Side-chain swaps in a minibinder against Stage 0 sporulation protein A homolog

The target is the Stage 0 sporulation protein A homolog from Bacillota.

Target sequence: MRKILIADDEISLRFLISETLDDDDSEIYQAKDGQEALELVYEKKPDLLILDVMMPKLTGYEVIEKLGTDKGNMKIMLLTAKAQLSDREKAMESGADYFLTKPFSPMELLDKVDNIFQLHSKKEEEL

Starting binder sequence: PSLRRLIRLFIKIALRVIDELEEIIEAADDDDDEEVRRKIRILRQYLEWLRRLIVDIEEEMRRQ

Predicted complex (target, then binder):
């Protein structure tokens, strides 16, 4: 069972990401801001946090910083704006594991998430 | 992802668009201009996603 938390303040994008990723093997949670994202990380212990950078209360970067080592084995995928050099450098230094640049298609999202879970499963087998 | 999964996603989003349109009509009937504007912004994002999904479906149909 894949536990996925989607943190984004845009209702429409949260819906679209949730419906795109919805399947029988996934349990999907939604957060409308960075504070709720933090709370749900601790409550639900998701396997993947899909995290928008620009959110009210706490930005995506601030969420990552506040988690610190509490992130554990959870993977974080940042949703980033079209790459300006400074945005790419900041995302790379943030502690996120993966990145997806807006705008993206349903196929790009599905492929990226499926790849993340294949790599996670493979790593567990090697341990 | 399978063509069937992509078509199911298209249907889900299309049904949401229909619901949003009905809600826009209700907000307009209530003279709630701010709610109308808010829902139009949401609708534009759903329509953009549908456009991209149509491209994905067409490409997957060519692979089948």
């Amino acid at each position: 069972m894949r536990k996925i938390l989607i943190a984004d303040d845009e209702i429409s994008l949260r819906f679209l990401i949730s419906e795109t990723l919805d399947d029988d093997d996934s349990e999907i949670y939604q957060a409308k801001d960075g504070q709720e994202a933090l709370e749900l990380v601790y409550e639900k212990k998701p396997d993947l946090l899909i995290l928008d950078v620009m959110m009210p209360k706490l930005t995506g970067y601030e969420v990552i910083e506040k988690l610190g080592t509490d992130k554990g084995n959870m993977k974080i995928m940042l949703l980033t704006a079209k790459a300006q050099l400074s945005d790419r450098e900041k995302a790379m230094e943030s502690g996120a594991d993966y990145f997806l640049t807006k705008p993206f298609s349903p196929m790009e999202l599905l492929d990226k998430v499926d790849n993340i879970f294949q790599l996670h499963s493979k790593k567990e087998e090697e341990l | 992802p399978s063509l069937r999964r992509l078509i199911r996603l298209f249907i889900k989003i299309a049904l949401r668009v229909i619901d949003e349109l009905e809600e826009i009509i209700e907000a307009a009937d209530d003279d709630d201009d701010e709610e109308v504007r808010r829902k139009i912004r949401i609708l534009r994002q759903y329509l953009e996603w549908l456009r991209r999904l149509i491209v994905d479906i067409e490409e997957e149909m060519r692979r089948q």

Every structure and binding outcome described here is a computational prediction, and none is a measurement.

The first candidate swaps leucine 9, in the binder's first helix, and glutamine 45, in its second, to phenylalanine. The predicted effect is a large loss of binding. Leu9 originally rests against the target's Glu19 and Thr20, and Gln45 hydrogen-bonds to the target's Ser12. The new rings may be too bulky, but no reliable complex emerges to show this. The starting design remains the reference, the best design so far, on which each candidate is built.

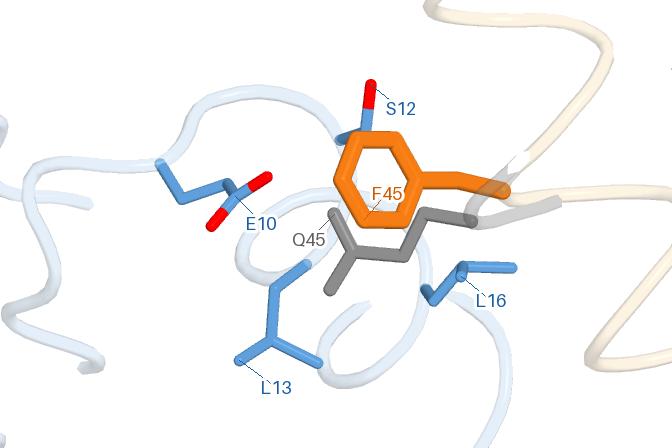
Glutamine 45 to phenylalanine, with the old side chain in gray, the new in orange, and target residues Glu10, Ser12, Leu13 and Leu16 in blue. Here and below, any dashes link polar atoms that lie close in one sampled model; the description keeps to bonds found in a majority of the models.

Serine 2 to methionine and tyrosine 46 to leucine, when placed in the reference, shift predicted binding favorably. At the start of the first helix, Ser2 has no lasting partner, whereas Met2 reaches the target's Met107 and Leu110, taking over from the binder's Pro1. In the second helix, Leu46 keeps the target's Phe15 and Leu16 but gives up Ser12. Methionine's flexible, nonpolar chain plausibly suits its hydrophobic partners, though neither swap is tested alone. Both enter the reference.

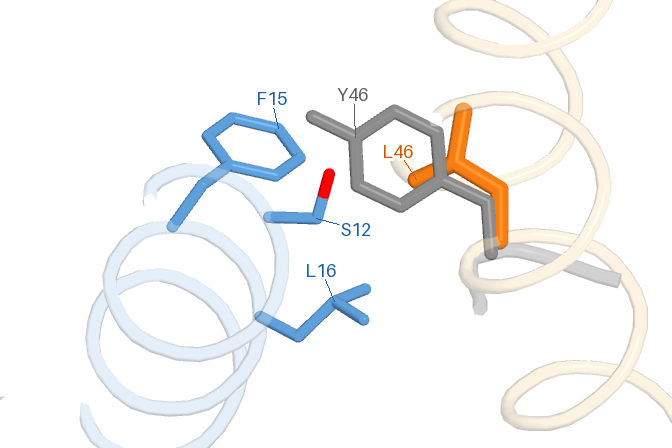
Tyrosine 46 to leucine, beside the target's Ser12, Phe15 and Leu16.

Relative to the reference, a candidate with arginine 5 to leucine, leucine 6 to tryptophan, arginine 52 to threonine and glutamate 59 to valine is predicted to bind far worse. Position 5 loses its salt bridge to the target's Asp114. Arg52 lies along the target's Pro103 and Ser105 and hydrogen-bonds to the Phe104 backbone, while the shorter threonine hardly reaches that loop. Trp6 retains the target's Met107, and Val59 loses a marginal contact with it. The lost polar links may contribute to the decline.

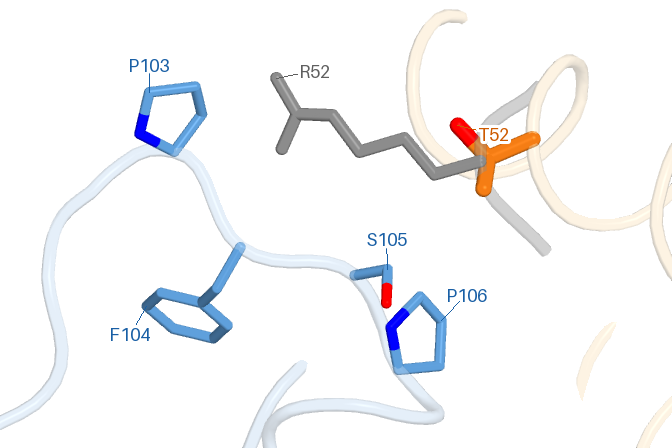
Arginine 52 to threonine, beside target residues Pro103 through Pro106.

Upon swapping lysine 12 to aspartate, glutamine 45 to isoleucine, tryptophan 49 to leucine and arginine 52 to tyrosine, the complex is expected to form less readily. Lys12, in the first helix, pairs with the target's Glu19 and Asp22, acids that would repel an aspartate. Trp49 spans the target's Leu16, Phe104 and Pro106 and hydrogen-bonds to Thr20, whereas leucine keeps only Pro106. Ile45 and Tyr52 still touch the target, but without their predecessors' hydrogen bonds.

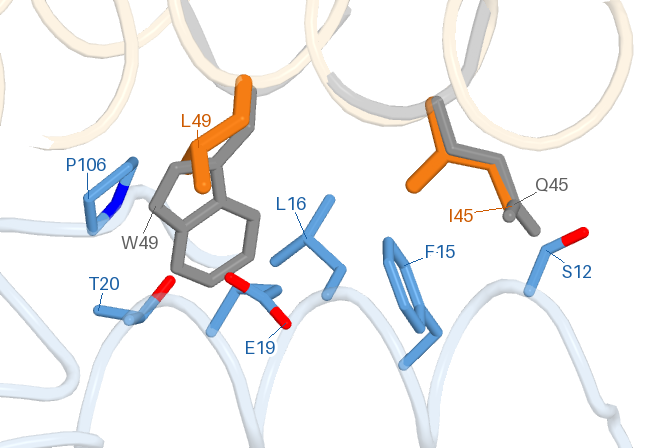
Tryptophan 49 to leucine and glutamine 45 to isoleucine, with the old binder overlaid on the new pose, near the target's Ser12, Phe15, Leu16 and Pro106.

Once arginine 52 is swapped to tyrosine and leucine 53 to phenylalanine, the binder is predicted to grip much more loosely than the reference. Both second-helix rings touch the target's Pro106, but the hydrogen bond to its Phe104 backbone disappears, as does that between binder Trp49 and target Thr20. Two adjacent rings may crowd the target's loop.

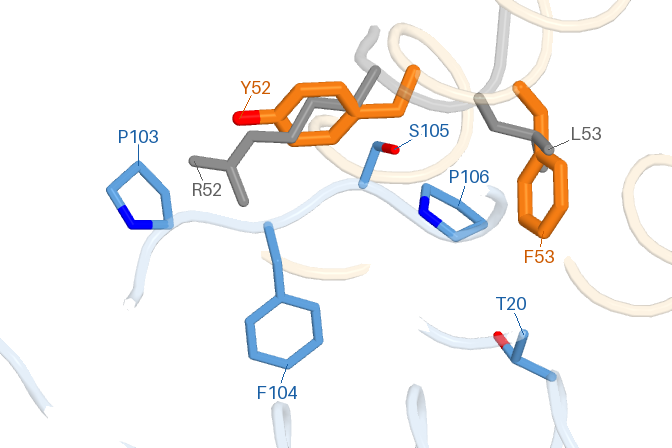
Arginine 52 to tyrosine and leucine 53 to phenylalanine, with the target's Thr20 and Pro103 through Pro106.

What swapping isoleucine 42 to valine and glutamate 60 to asparagine does, in the prediction, is reduce binding. Val42 settles against the target's Ser12, and Asn60 gives up a glancing contact with the target's Met107. These small second-helix changes explain little, although elsewhere the binder's Arg52 loses its backbone hydrogen bond to the target.

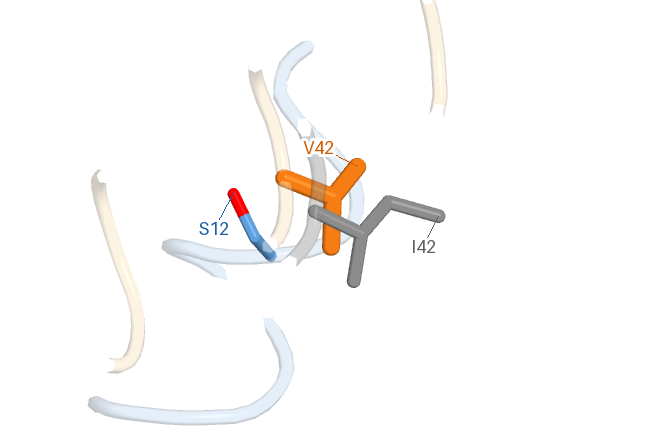
Isoleucine 42 to valine, beside the target's Ser12.

Isoleucine 42 to valine and leucine 53 to phenylalanine, introduced together, shift computed binding unfavorably. Position 42 still only grazes the target's Ser12, and position 53 still meets its Pro106. The binder's Leu9, however, parts from the target's Glu19 and Pro106, suggesting that the larger ring disturbs neighboring packing.

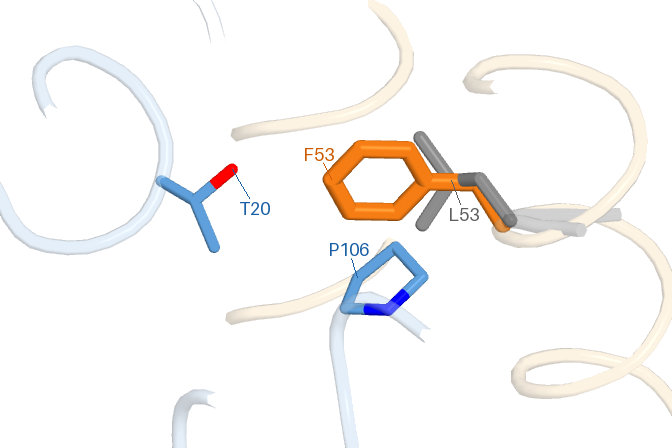
Leucine 53 to phenylalanine, with the target's Thr20 and Pro106.

Compared with the reference, a candidate carrying leucine 6 to lysine and leucine 9 to alanine is expected to bind worse. Leu9 bridges the target's Glu19, Thr20 and Pro106, while alanine's methyl group merely brushes the first two. Position 6 moves from the target's Met107 to Leu110, and the binder's Met2 also loses Met107. Thinner nonpolar packing along the first helix is a likely cost.

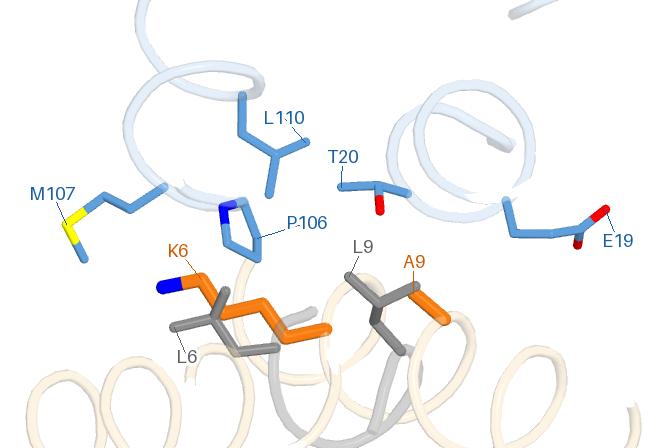
Leucine 9 to alanine and leucine 6 to lysine, with the target's Glu19, Thr20, Pro106, Met107 and Leu110.

Upon swapping leucine 6 to glutamine and glutamine 45 to alanine, the modelled complex forms far less readily. Ala45 touches the target's Leu16 but cannot keep glutamine's hydrogen bonds to Glu10 and Ser12. Gln6 stays against the target's Met107, yet the binder's Met2 loses both its partners. A polar amide at position 6 may unsettle this hydrophobic cluster.

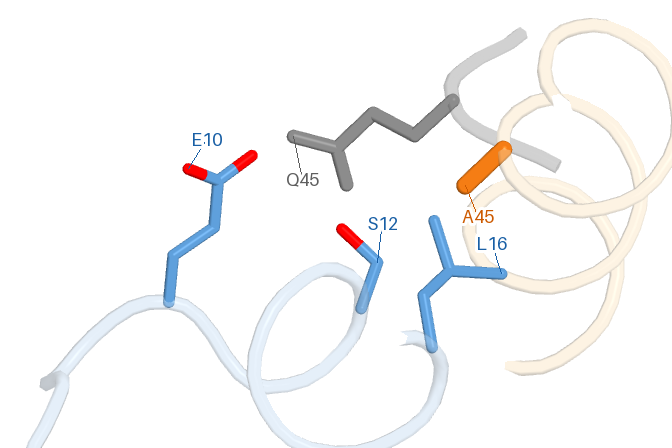
Glutamine 45 to alanine, near the target's Glu10, Ser12 and Leu16.

With leucine 53 swapped to methionine and glutamate 59 to phenylalanine, the binder is expected to hold the target more loosely. Met53 keeps the target's Pro106, and Phe59 makes fuller contact with the target's Met107 than glutamate does. The contacts do not account for the decline.

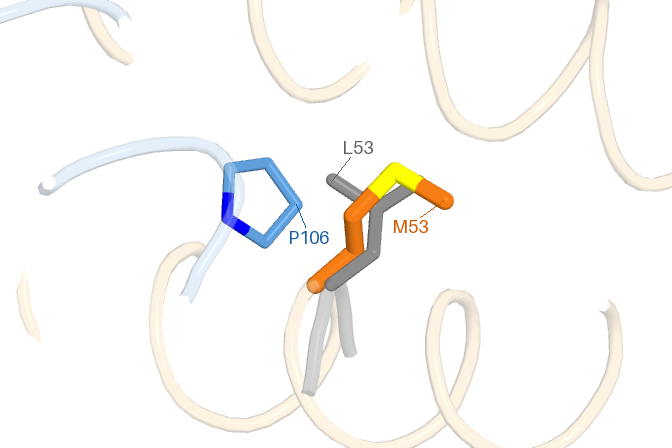
Leucine 53 to methionine, beside the target's Pro106.

The computed effect of swapping arginine 5 to tryptophan and leucine 9 to threonine is a sharp reduction in binding. The swaps remove the charge that pairs with the target's Asp114 and shorten the side chain lying across its Glu19, Thr20 and Pro106. The binder cannot be placed with confidence, so its new contacts are unknown.

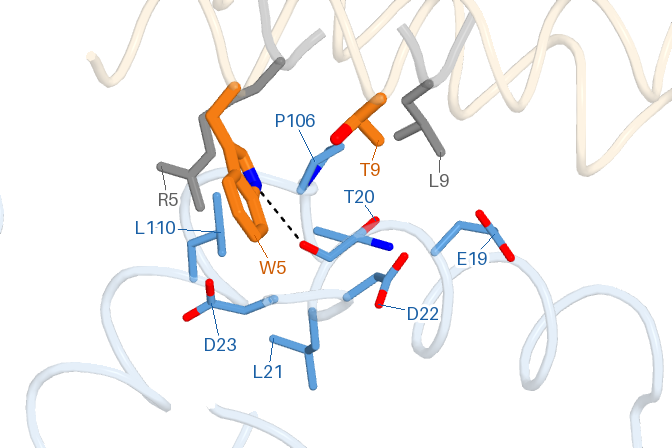
Arginine 5 to tryptophan and leucine 9 to threonine, with the target's Glu19 through Asp23, Pro106 and Leu110.

Leucine 9 to phenylalanine and glutamine 45 to asparagine, placed in the reference, shift predicted binding very unfavorably. No dependable arrangement emerges. Asparagine may fall short of the target's Glu10 and Ser12, but a second collapse with phenylalanine at position 9 suggests that a ring fits poorly where leucine meets the target's Thr20.

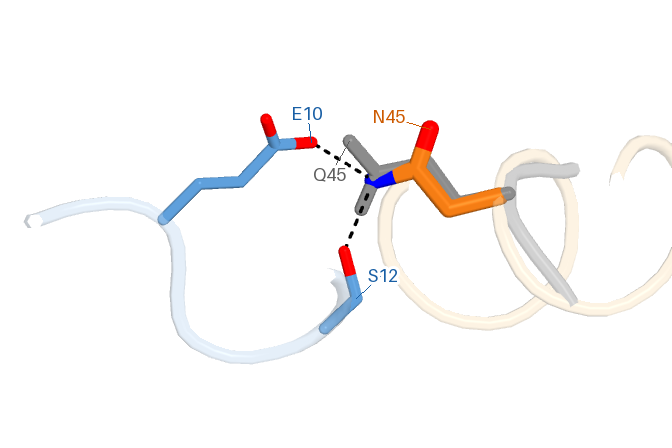
Glutamine 45 to asparagine, near the target's Glu10 and Ser12.

Relative to the reference, a candidate with glutamine 45 to glycine and leucine 46 to tyrosine is predicted to bind better. Gly45 forfeits the hydrogen bonds to the target's Glu10 and Ser12, so these appear dispensable. The restored Tyr46 meets the target's Ser12 and Leu16 instead of Phe15 and Leu16, and the binder's Lys12 gains packing and a backbone hydrogen bond with the target's Glu19. The gain may reflect a small reseating of the binder. Both swaps are carried forward.

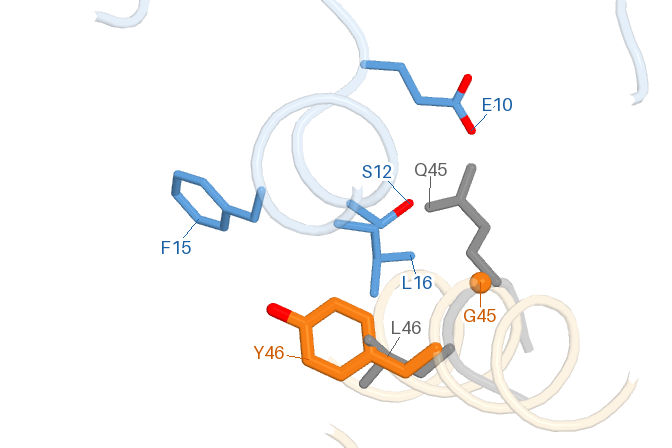
Glutamine 45 to glycine and leucine 46 to tyrosine, with the target's Glu10, Ser12, Phe15 and Leu16.

Upon swapping leucine 9 to tryptophan and lysine 12 to arginine, the complex is predicted to form much less readily. Beforehand, Leu9 rests on the target's Thr20 and Lys12 engages its Glu19; afterward, no trustworthy placement is found. Since arginine preserves the positive charge, the bulky ring at position 9 is the likelier cause.

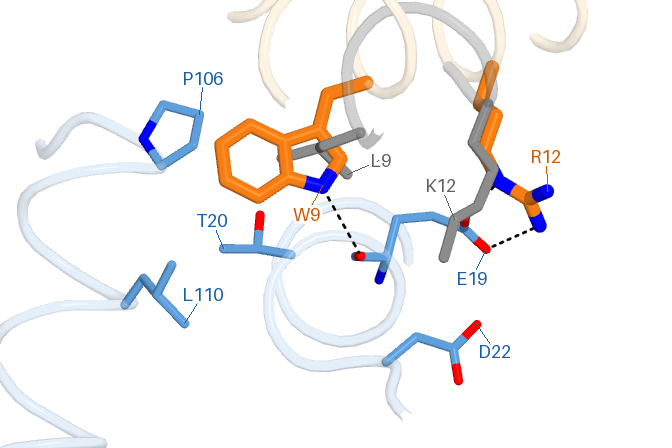
Leucine 9 to tryptophan and lysine 12 to arginine, near the target's Glu19, Thr20, Asp22 and Pro106.

Once arginine 16 is swapped to alanine and leucine 53 to threonine, the binder is expected to grip more tightly. In the first helix, Arg16 has no stable partner in the reference, whereas Ala16 sits against the target's Phe15, which the binder's Tyr46 also regains. Thr53 only skims the target's Pro106, but the binder's Leu9 recovers contact with that proline. Smaller side chains may let the surfaces approach more closely. This candidate becomes the reference.

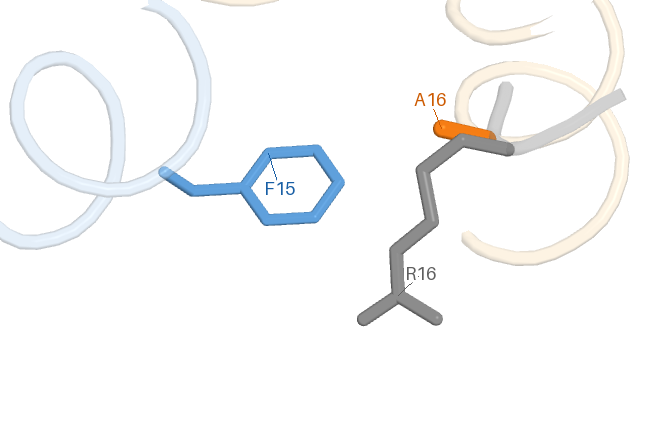
Arginine 16 to alanine, beside the target's Phe15.

What swapping aspartate 31 to glycine, tryptophan 49 to lysine, arginine 52 to isoleucine and isoleucine 54 to leucine does is boost predicted binding. Position 49 leaves the target's Thr20, Phe104 and Pro106. Lysine instead forms a salt bridge with the target's Glu10 and a hydrogen bond with Ser12, while lying against Leu13 and Leu16. A charged tip on a hydrocarbon stem seems suited to this mixed patch. Ile52 keeps the target's Ser105 without the bond to Phe104, and neither Gly31, in the binder's loop, nor Leu54 contacts the target steadily. No single swap can be credited, and all four are kept.

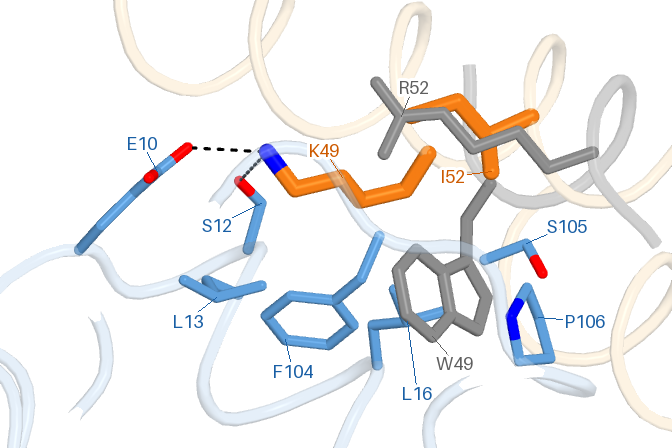
Tryptophan 49 to lysine and arginine 52 to isoleucine, with the target's Glu10, Ser12, Leu13, Leu16 and Phe104 through Pro106.

This candidate is the best overall, with a confidently modelled interface and far better predicted binding than the start. Its sequence is: PMLRRLIRLFIKIALAVIDELEEIIEAADDGDDEEVRRKIRILRGYLEKLRITLVDIEEEMRRQ

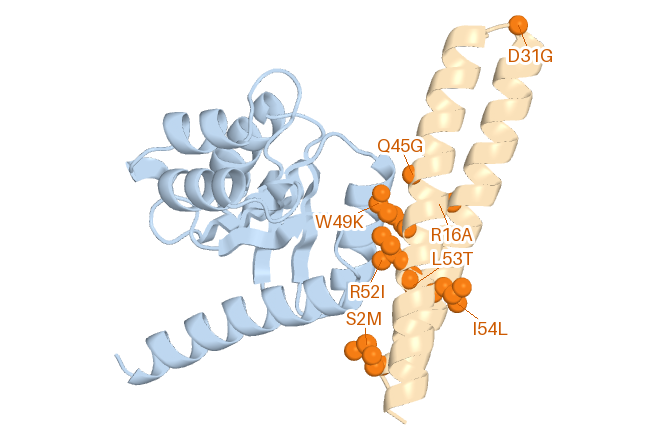
The final complex, with the target in pale blue, the binder in pale orange, and side chains that differ from the start as orange spheres.

On the binder's first helix, the predictions favor nonpolar Met2 and Leu6 against the target's Met107 region, Arg5 near its Thr20, positively charged Lys12 opposite its Glu19, and small Ala16 against its Phe15. Leu9 appears central, spanning the target's Leu16, Glu19, Thr20 and Pro106, and every candidate that replaces it fares worse. On the second helix, they favor glycine at 45, Tyr46 over the target's Ser12 and Phe15, Lys49 reaching its Glu10, and compact Ile52 and Thr53 along its Ser105 and Pro106. The binder's Asp56, never varied, hydrogen-bonds to the target's Ser105 and the Met107 backbone.

Because the swaps always come in combination, each preference is an inference. With that caution, the predictions favor avoiding aromatic or shortened side chains at binder position 9, an acid at 12, polar residues at 6, nonpolar replacements at 5, and rings at 52 or 53.